The target was a non-specific serine/threonine protein kinase from Amphibalanus amphitrite.

Target sequence: MAGLPDRLSAVPQKMLNVSATGATDPDQVLIDLQRELWSRGIVLKQKGYTLRGKVADPLGKAKMSFELEVCMIQSLNVVGIRRKRLEGDAWCYKRICEQVLRLAGQQTAV

Starting minibinder: VSKVNFKGLSKKARKLIKKFLKKVKKKISKKDRKELKKGLKSKKKAKYLASLLEQGYSDEDIINGDAFVDLLPDQ

Here is the predicted structure of the unmutated complex.
Amino acid sequence: MAGLPDRLSAVPQKMLNVSATGATDPDQVLIDLQRELWSRGIVLKQKGYTLRGKVADPLGKAKMSFELEVCMIQSLNVVGIRRKRLEGDAWCYKRICEQVLRLAGQQTAV
Amino acid sequence: VSKVNFKGLSKKARKLIKKFLKKVKKKISKKDRKELKKGLKSKKKAKYLASLLEQGYSDEDIINGDAFVDLLPDQ
């Protein structure tokens, strides 16, 4: 079977939980996301273009888990970041999403 | 319903919200369900949910994404 190169999704612009970046290189966005969240003590596990992370409370117990998917936004020809809460505290999820959106906004609007 | 502020919503919007709440009852935690109902007492948040439903967004994309957090009571 010829190697089909792609766990990289192409999505329409109208998806609710996808934010555009200013970037065109999805591999670089994967690196940037892991670096940024790692600096905040969040280790992401990567499988293809999907990153999964967990946030723990001070006792080490899982407070929230989430998923980020790096994709291409077809209509804009830029990298997008799809976000999903897997489990846990909704406000903790919102704070993580705000950090992700700040990274995405730095690449888009400026 | 006394839990959701339907003021200023069309008959269609009210039906969409009621249908949504029934469909997600089993899909979200008890805690999230309580918080959602508290948030929907806000007129603005009920209108926002109605708007998402009128645009045809799926239940899953609403409950597992950023929109859900925006529907919860302000901290």
């Amino acid at each position: 079977m010829a190697g089909l190169p792609d766990r990289l999704s192409a999505v329409p612009q109208k998806m609710l939980n996808v934010s555009a970046t200013g970037a065109t290189d999805p591999d670089q966005v994967l690196i940037d996301l892991q670096r940024e969240l790692w600096s905040r003590g969040i280790v992401l596990k990567q499988k293809g273009y999907t990153l999964r992370g967990k946030v723990a409370d001070p006792l080490g117990k899982a407070k929230m888990s989430f998923e980020l998917e790096v994709c291409m936004i077809q209509s804009l020809n830029v990298v997008g970041i799809r976000r999903k809460r897997l489990e846990g505290d909704a406000w903790c999820y919102k704070r993580i999403c705000e950090q992700v959106l700040r990274l995405a906004g730095q690449q888009t609007a400026v | 319903v006394s839990k959701v502020n339907f003021k200023g919503l069309s008959k269609k919007a009210r039906k969409l919200i009621k249908k949504f709440l029934k469909k997600v009852k089993k899909k979200i935690s008890k805690k999230d369900r309580k918080e959602l109902k508290k948030g929907l007492k806000s007129k603005k948040k009920a209108k926002y949910l109605a708007s998402l439903l009128e645009q045809g967004y799926s239940d899953e994309d609403i409950i597992n994404g950023d929109a859900f957090v925006d529907l919860l009571p302000d901290q």

Every structure and every effect on binding described here was computed, not measured.

We began with p.Asn64Lys, in the binder's fourth helix, which was predicted to leave binding about the same. Asn64 made a backbone-to-backbone hydrogen bond with target Arg85. Lysine kept that bond and also leaned against target Lys84, but the added contact brought no evident benefit, so the starting design remained the current lead.

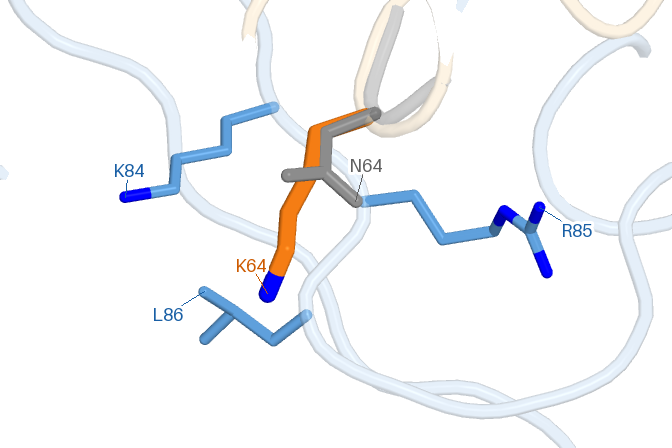
The p.Asn64Lys site, with the old side chain in gray, the new one in orange, and target Lys84, Arg85 and Leu86 in blue. Throughout, dashed lines are the polar contacts of just the one model drawn; a bond that most other predictions lack is treated as absent in the text.

Round two, p.Asp32Trp/p.Phe68Gln, in helices two and five, was strongly disfavored by the calculation. Binder Asp32 had formed a salt bridge with target Arg85, which binder Phe68 only grazed. With both replaced, the binder could not be placed reliably. Losing the charge pair was a plausible cause, though this round could not separate the two substitutions.

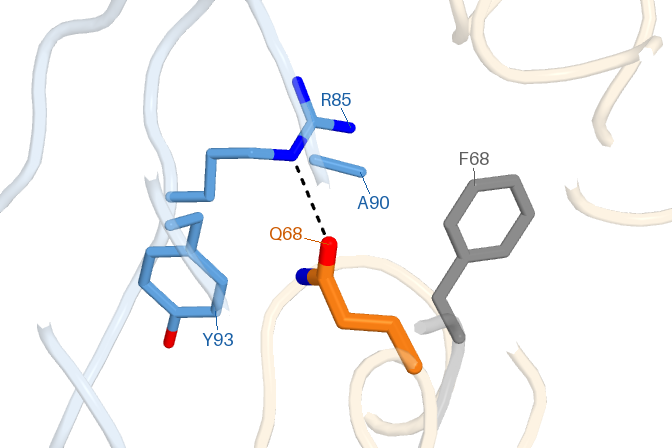
The p.Phe68Gln substitution beside target Arg85, Ala90 and Tyr93.

Next came p.Val69Ile, in helix five, which was predicted to improve binding. Valine had rested on Ala90 and Lys94 of a target helix; isoleucine, one carbon larger, lay against its Tyr93, Lys94 and Cys97. Binder Leu72 picked up target Ala90, while binder Asp66 lost its hydrogen bond to target Tyr93. Fuller nonpolar packing apparently outweighed that loss, and this design became the current lead.

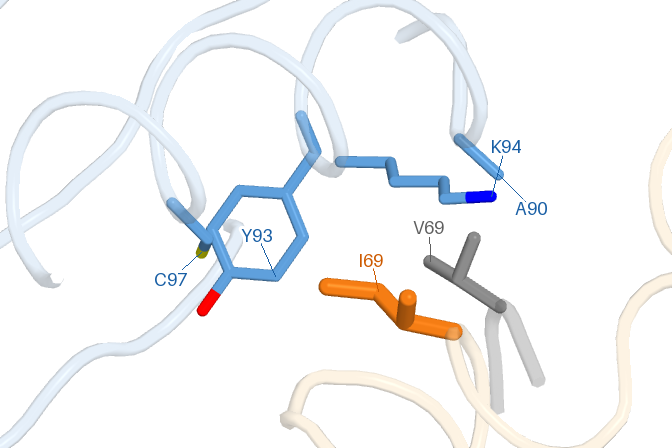
The p.Val69Ile substitution among target Ala90, Tyr93, Lys94 and Cys97.

In the same helix, p.Ala67Pro was predicted to impair binding. Alanine had just brushed target Leu16 and Asn17, whereas proline settled against Leu16, so the contacts did not explain the decline. Proline restricts the backbone and lacks an amide hydrogen, which may have carried a cost in this particular design. Alanine stayed.

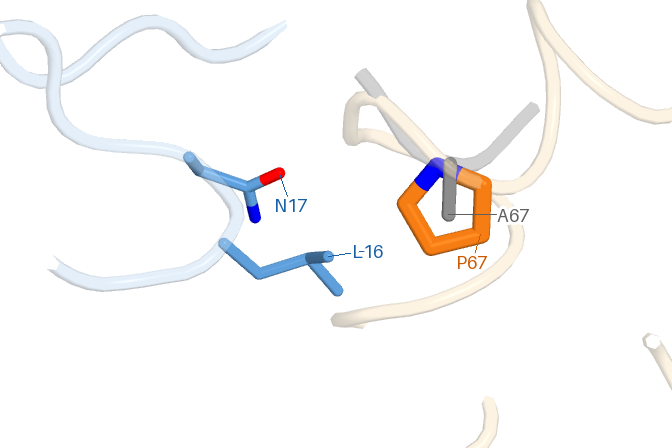
The p.Ala67Pro substitution next to target Leu16 and Asn17.

In round five, p.Asp61Gln, in helix four, was heavily disfavored. Binder Asp61 had been linked to target Asn17 by a backbone hydrogen bond, and the variant gave no trustworthy model of the complex. Glutamine has the same backbone, so aspartate's charge or shorter reach may have helped position this segment.

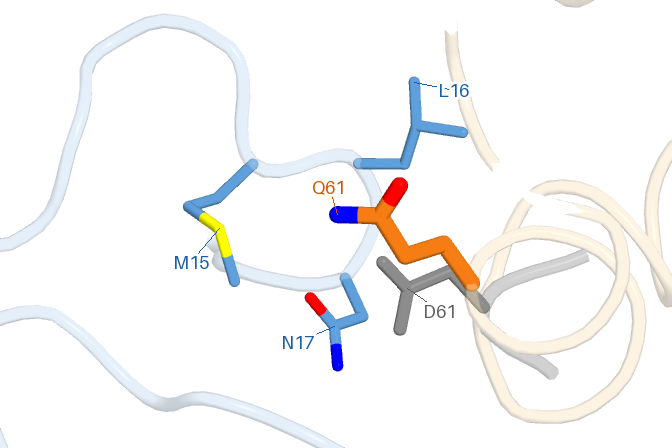
The p.Asp61Gln substitution with target Met15, Leu16 and Asn17.

Then p.Asp32Trp, this time alone, was predicted to impair binding severely. A bulky neutral ring replaced the carboxylate that paired with target Arg85, and no convincing bound arrangement emerged. This substitution was thus damaging enough by itself, which left the effect of glutamine at binder position 68 unknown.

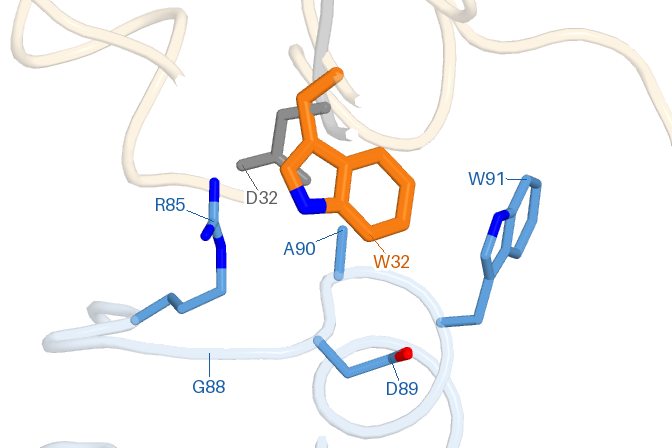
The p.Asp32Trp substitution near target Arg85, Asp89, Ala90 and Trp91.

Round seven brought p.Asn64Gln/p.Pro73Phe, which the calculation sharply disfavored. In the current lead, Asn64 bonded to the backbone of target Arg85, and Pro73, in the terminal loop, lay against target Trp91. The variant's placement was too uncertain for contacts to be read, and neither substitution could be singled out.

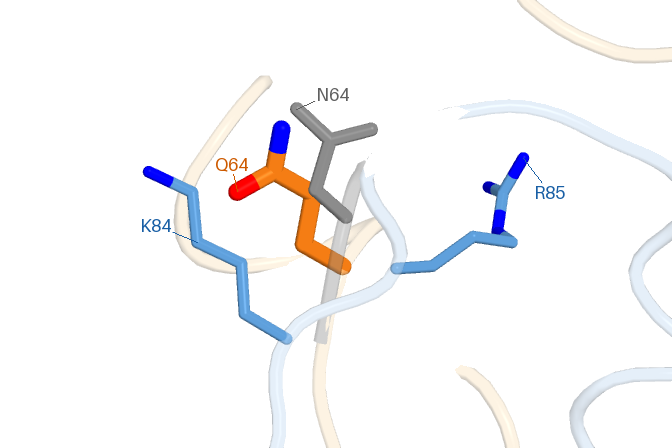
The p.Asn64Gln substitution alongside target Lys84 and Arg85.

With p.Phe68Trp, in helix five, binding was predicted to be greatly impaired. The current lead's Phe68 sat against target Ala90, but with tryptophan the model found no dependable fit. The larger ring, which also carries a polar NH, may have been a poor match for that spot.

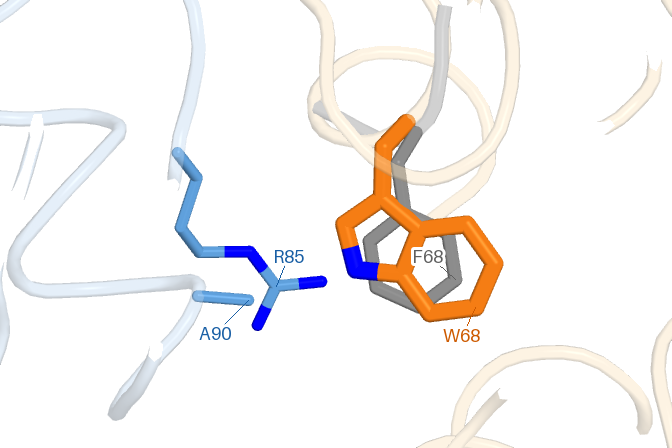
The p.Phe68Trp substitution with target Arg85 and Ala90.

In the binder's terminal loop, p.Pro73Gly was strongly disfavored. Proline had offered target Trp91 a rigid nonpolar ring, a common partner for aromatic side chains. Glycine removed that surface and presumably loosened the loop, either of which could explain why the complex was no longer well defined.

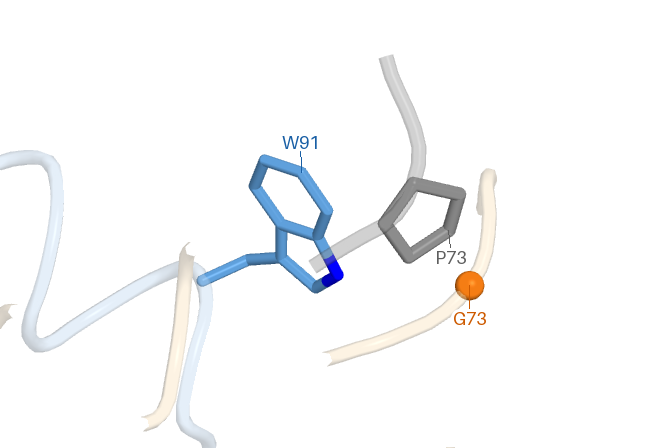
The p.Pro73Gly substitution beside target Trp91.

Round ten, p.Glu35Phe in helix two, was predicted to impair binding. Glutamate had lain against target Trp91, but phenylalanine made no lasting contact with the target, even though binder Phe68 now reached target Arg85. Putting an aromatic ring near a tryptophan did not make them stack, and the current lead stood.

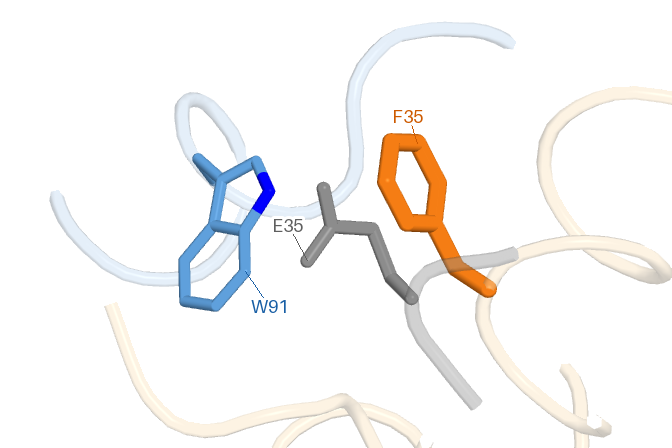
The p.Glu35Phe substitution and target Trp91.

At the same position, p.Glu35Asp was favored by the calculation. Where glutamate had simply rested on target Trp91, aspartate formed a hydrogen bond with it. Shortening the side chain by one carbon probably placed the carboxylate where it could accept the indole NH. Asp35 was carried forward.

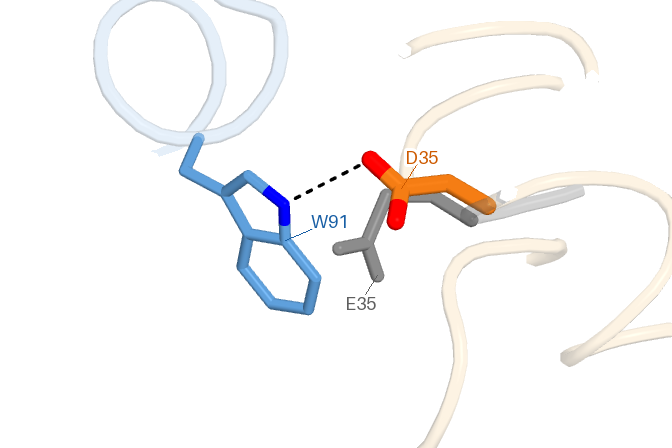
The p.Glu35Asp substitution and target Trp91.

In helix three, p.Leu52Ile was neither favored nor disfavored. Leucine had only skimmed target Leu16, and isoleucine made no persistent target contact. Such a marginal touch seemed to matter little, and the current lead kept its leucine.

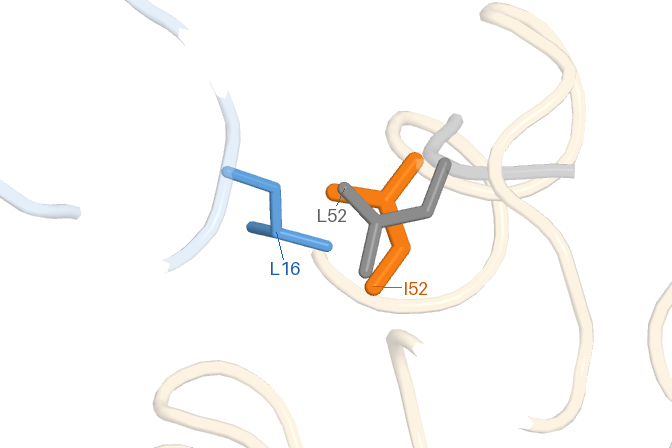
The p.Leu52Ile substitution near target Leu16.

Round thirteen, p.Lys37Ile/p.Ala67Pro, was predicted to improve binding. Binder position 37, in helix two, had no stable contact with the target before or after. Proline again turned a glancing approach into packing against target Leu16, and binder Asn64 gained packing against target Arg85. Because proline alone had been disfavored, either Ile37 or the recently acquired Asp35 may have changed the balance, but Ile37 was never tested separately. Both substitutions entered the current lead.

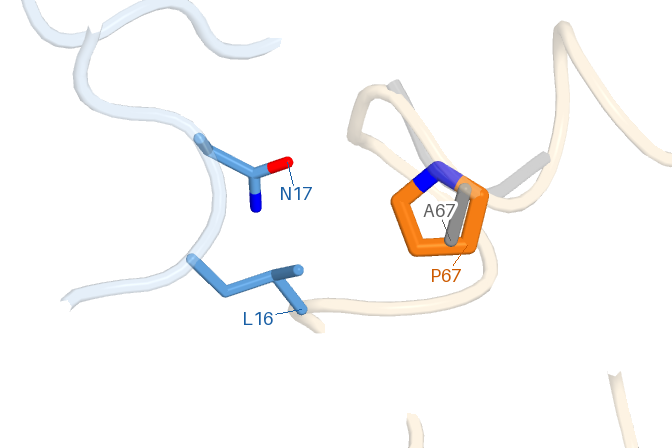
The p.Ala67Pro substitution with target Leu16 and Asn17.

The following substitution, p.Pro67Glu, was heavily disfavored by the calculation. It put a flexible, charged side chain where proline had met target Leu16, and the binder's position became uncertain. That nonpolar neighbor probably suited a carboxylate less well than either alanine or proline.

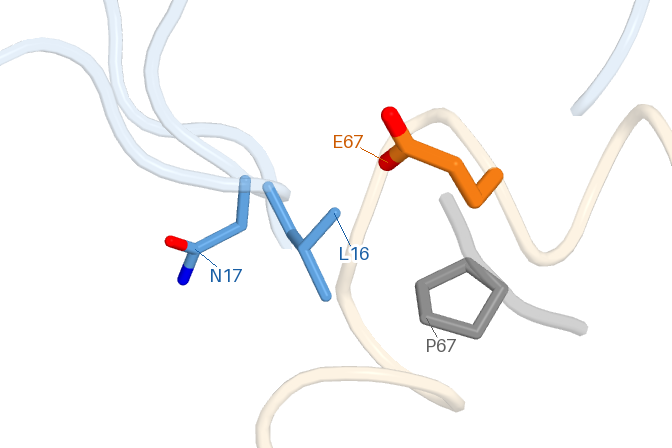
The p.Pro67Glu substitution beside target Leu16 and Asn17.

Round fifteen repeated p.Leu52Ile, which was now predicted to improve binding. Neither residue held a contact with the target here, so the interface offered no explanation. Isoleucine's different branching may have suited the binder's internal packing once Ile37 and Pro67 were present. This design became the current lead.

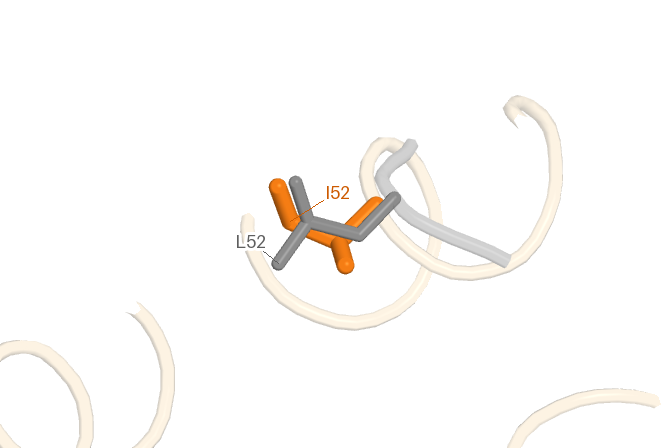
The p.Leu52Ile substitution, with no target residue close enough to be drawn.

Back in helix five, p.Phe68Tyr was predicted to impair binding drastically. Adding just a hydroxyl to the ring that met target Ala90 left no credible bound structure. Together with the tryptophan result, this suggested a snug site with little tolerance for extra bulk or polarity.

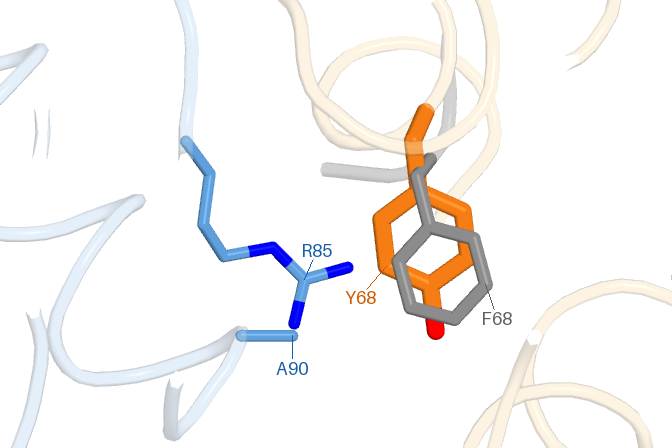
The p.Phe68Tyr substitution near target Arg85 and Ala90.

In helix two, p.Asp32Glu was disfavored by the calculation. Glutamate preserved the salt bridge with target Arg85 and added a hydrogen bond to the backbone of target Ala90, but binder Lys31 lost its salt bridge with target Asp89. The longer side chain apparently disturbed the neighboring charge pair, so aspartate was retained.

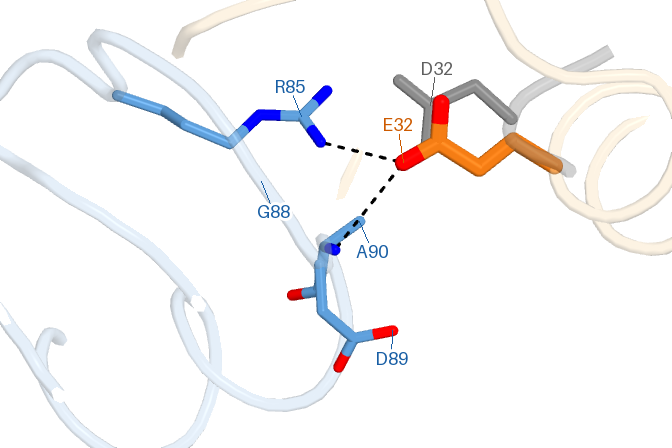
The p.Asp32Glu substitution among target Arg85, Gly88, Asp89 and Ala90.

The best design was therefore the one from round fifteen, carrying p.Glu35Asp/p.Lys37Ile/p.Leu52Ile/p.Ala67Pro/p.Val69Ile. It was predicted to bind far better than the starting minibinder, and its interface was modelled with confidence.

Final sequence: VSKVNFKGLSKKARKLIKKFLKKVKKKISKKDRKDLIKGLKSKKKAKYLASILEQGYSDEDIINGDPFIDLLPDQ

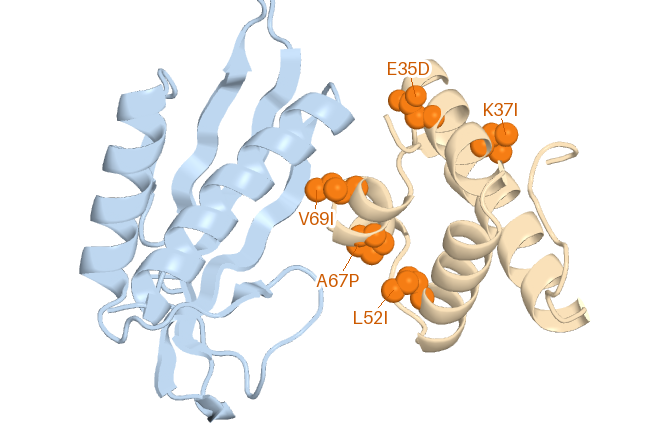
The whole final complex, with the target in pale blue, the binder in pale orange, and side chains that differ from the start as orange spheres.

So what did this target want from a binder? The predictions favored short acidic side chains at its polar sites: binder Asp32 paired with target Arg85, binder Asp35 hydrogen-bonded to target Trp91, and binder Asp61 beside target Asn17. Salt bridges from binder Lys31 to target Asp89 and from binder Asp66 to target Arg83 accompanied these, although neither binder residue was varied. Binder positions 63 and 64 held target Arg85 through backbone hydrogen bonds, and lysine was tolerated at 64.

For packing, the predictions favored isoleucine at binder position 69 against target Tyr93, Lys94 and Cys97, phenylalanine at 68 against target Ala90, and binder Leu72 and Pro73 against target Trp91. Other preferences depended on context. Binder Pro67, on target Leu16, was favored only when it arrived with Ile37 in a design carrying Asp35, and Ile52 only after that.

On the binder, the calculations argued against lengthening or neutralizing the aspartates at 32 and 61, placing phenylalanine at 35 or glutamate at 67, enlarging the ring at 68, and reducing Pro73 to glycine. Keeping the chemical class was not enough: a single extra carbon or hydroxyl could decide whether predicted binding improved or suffered.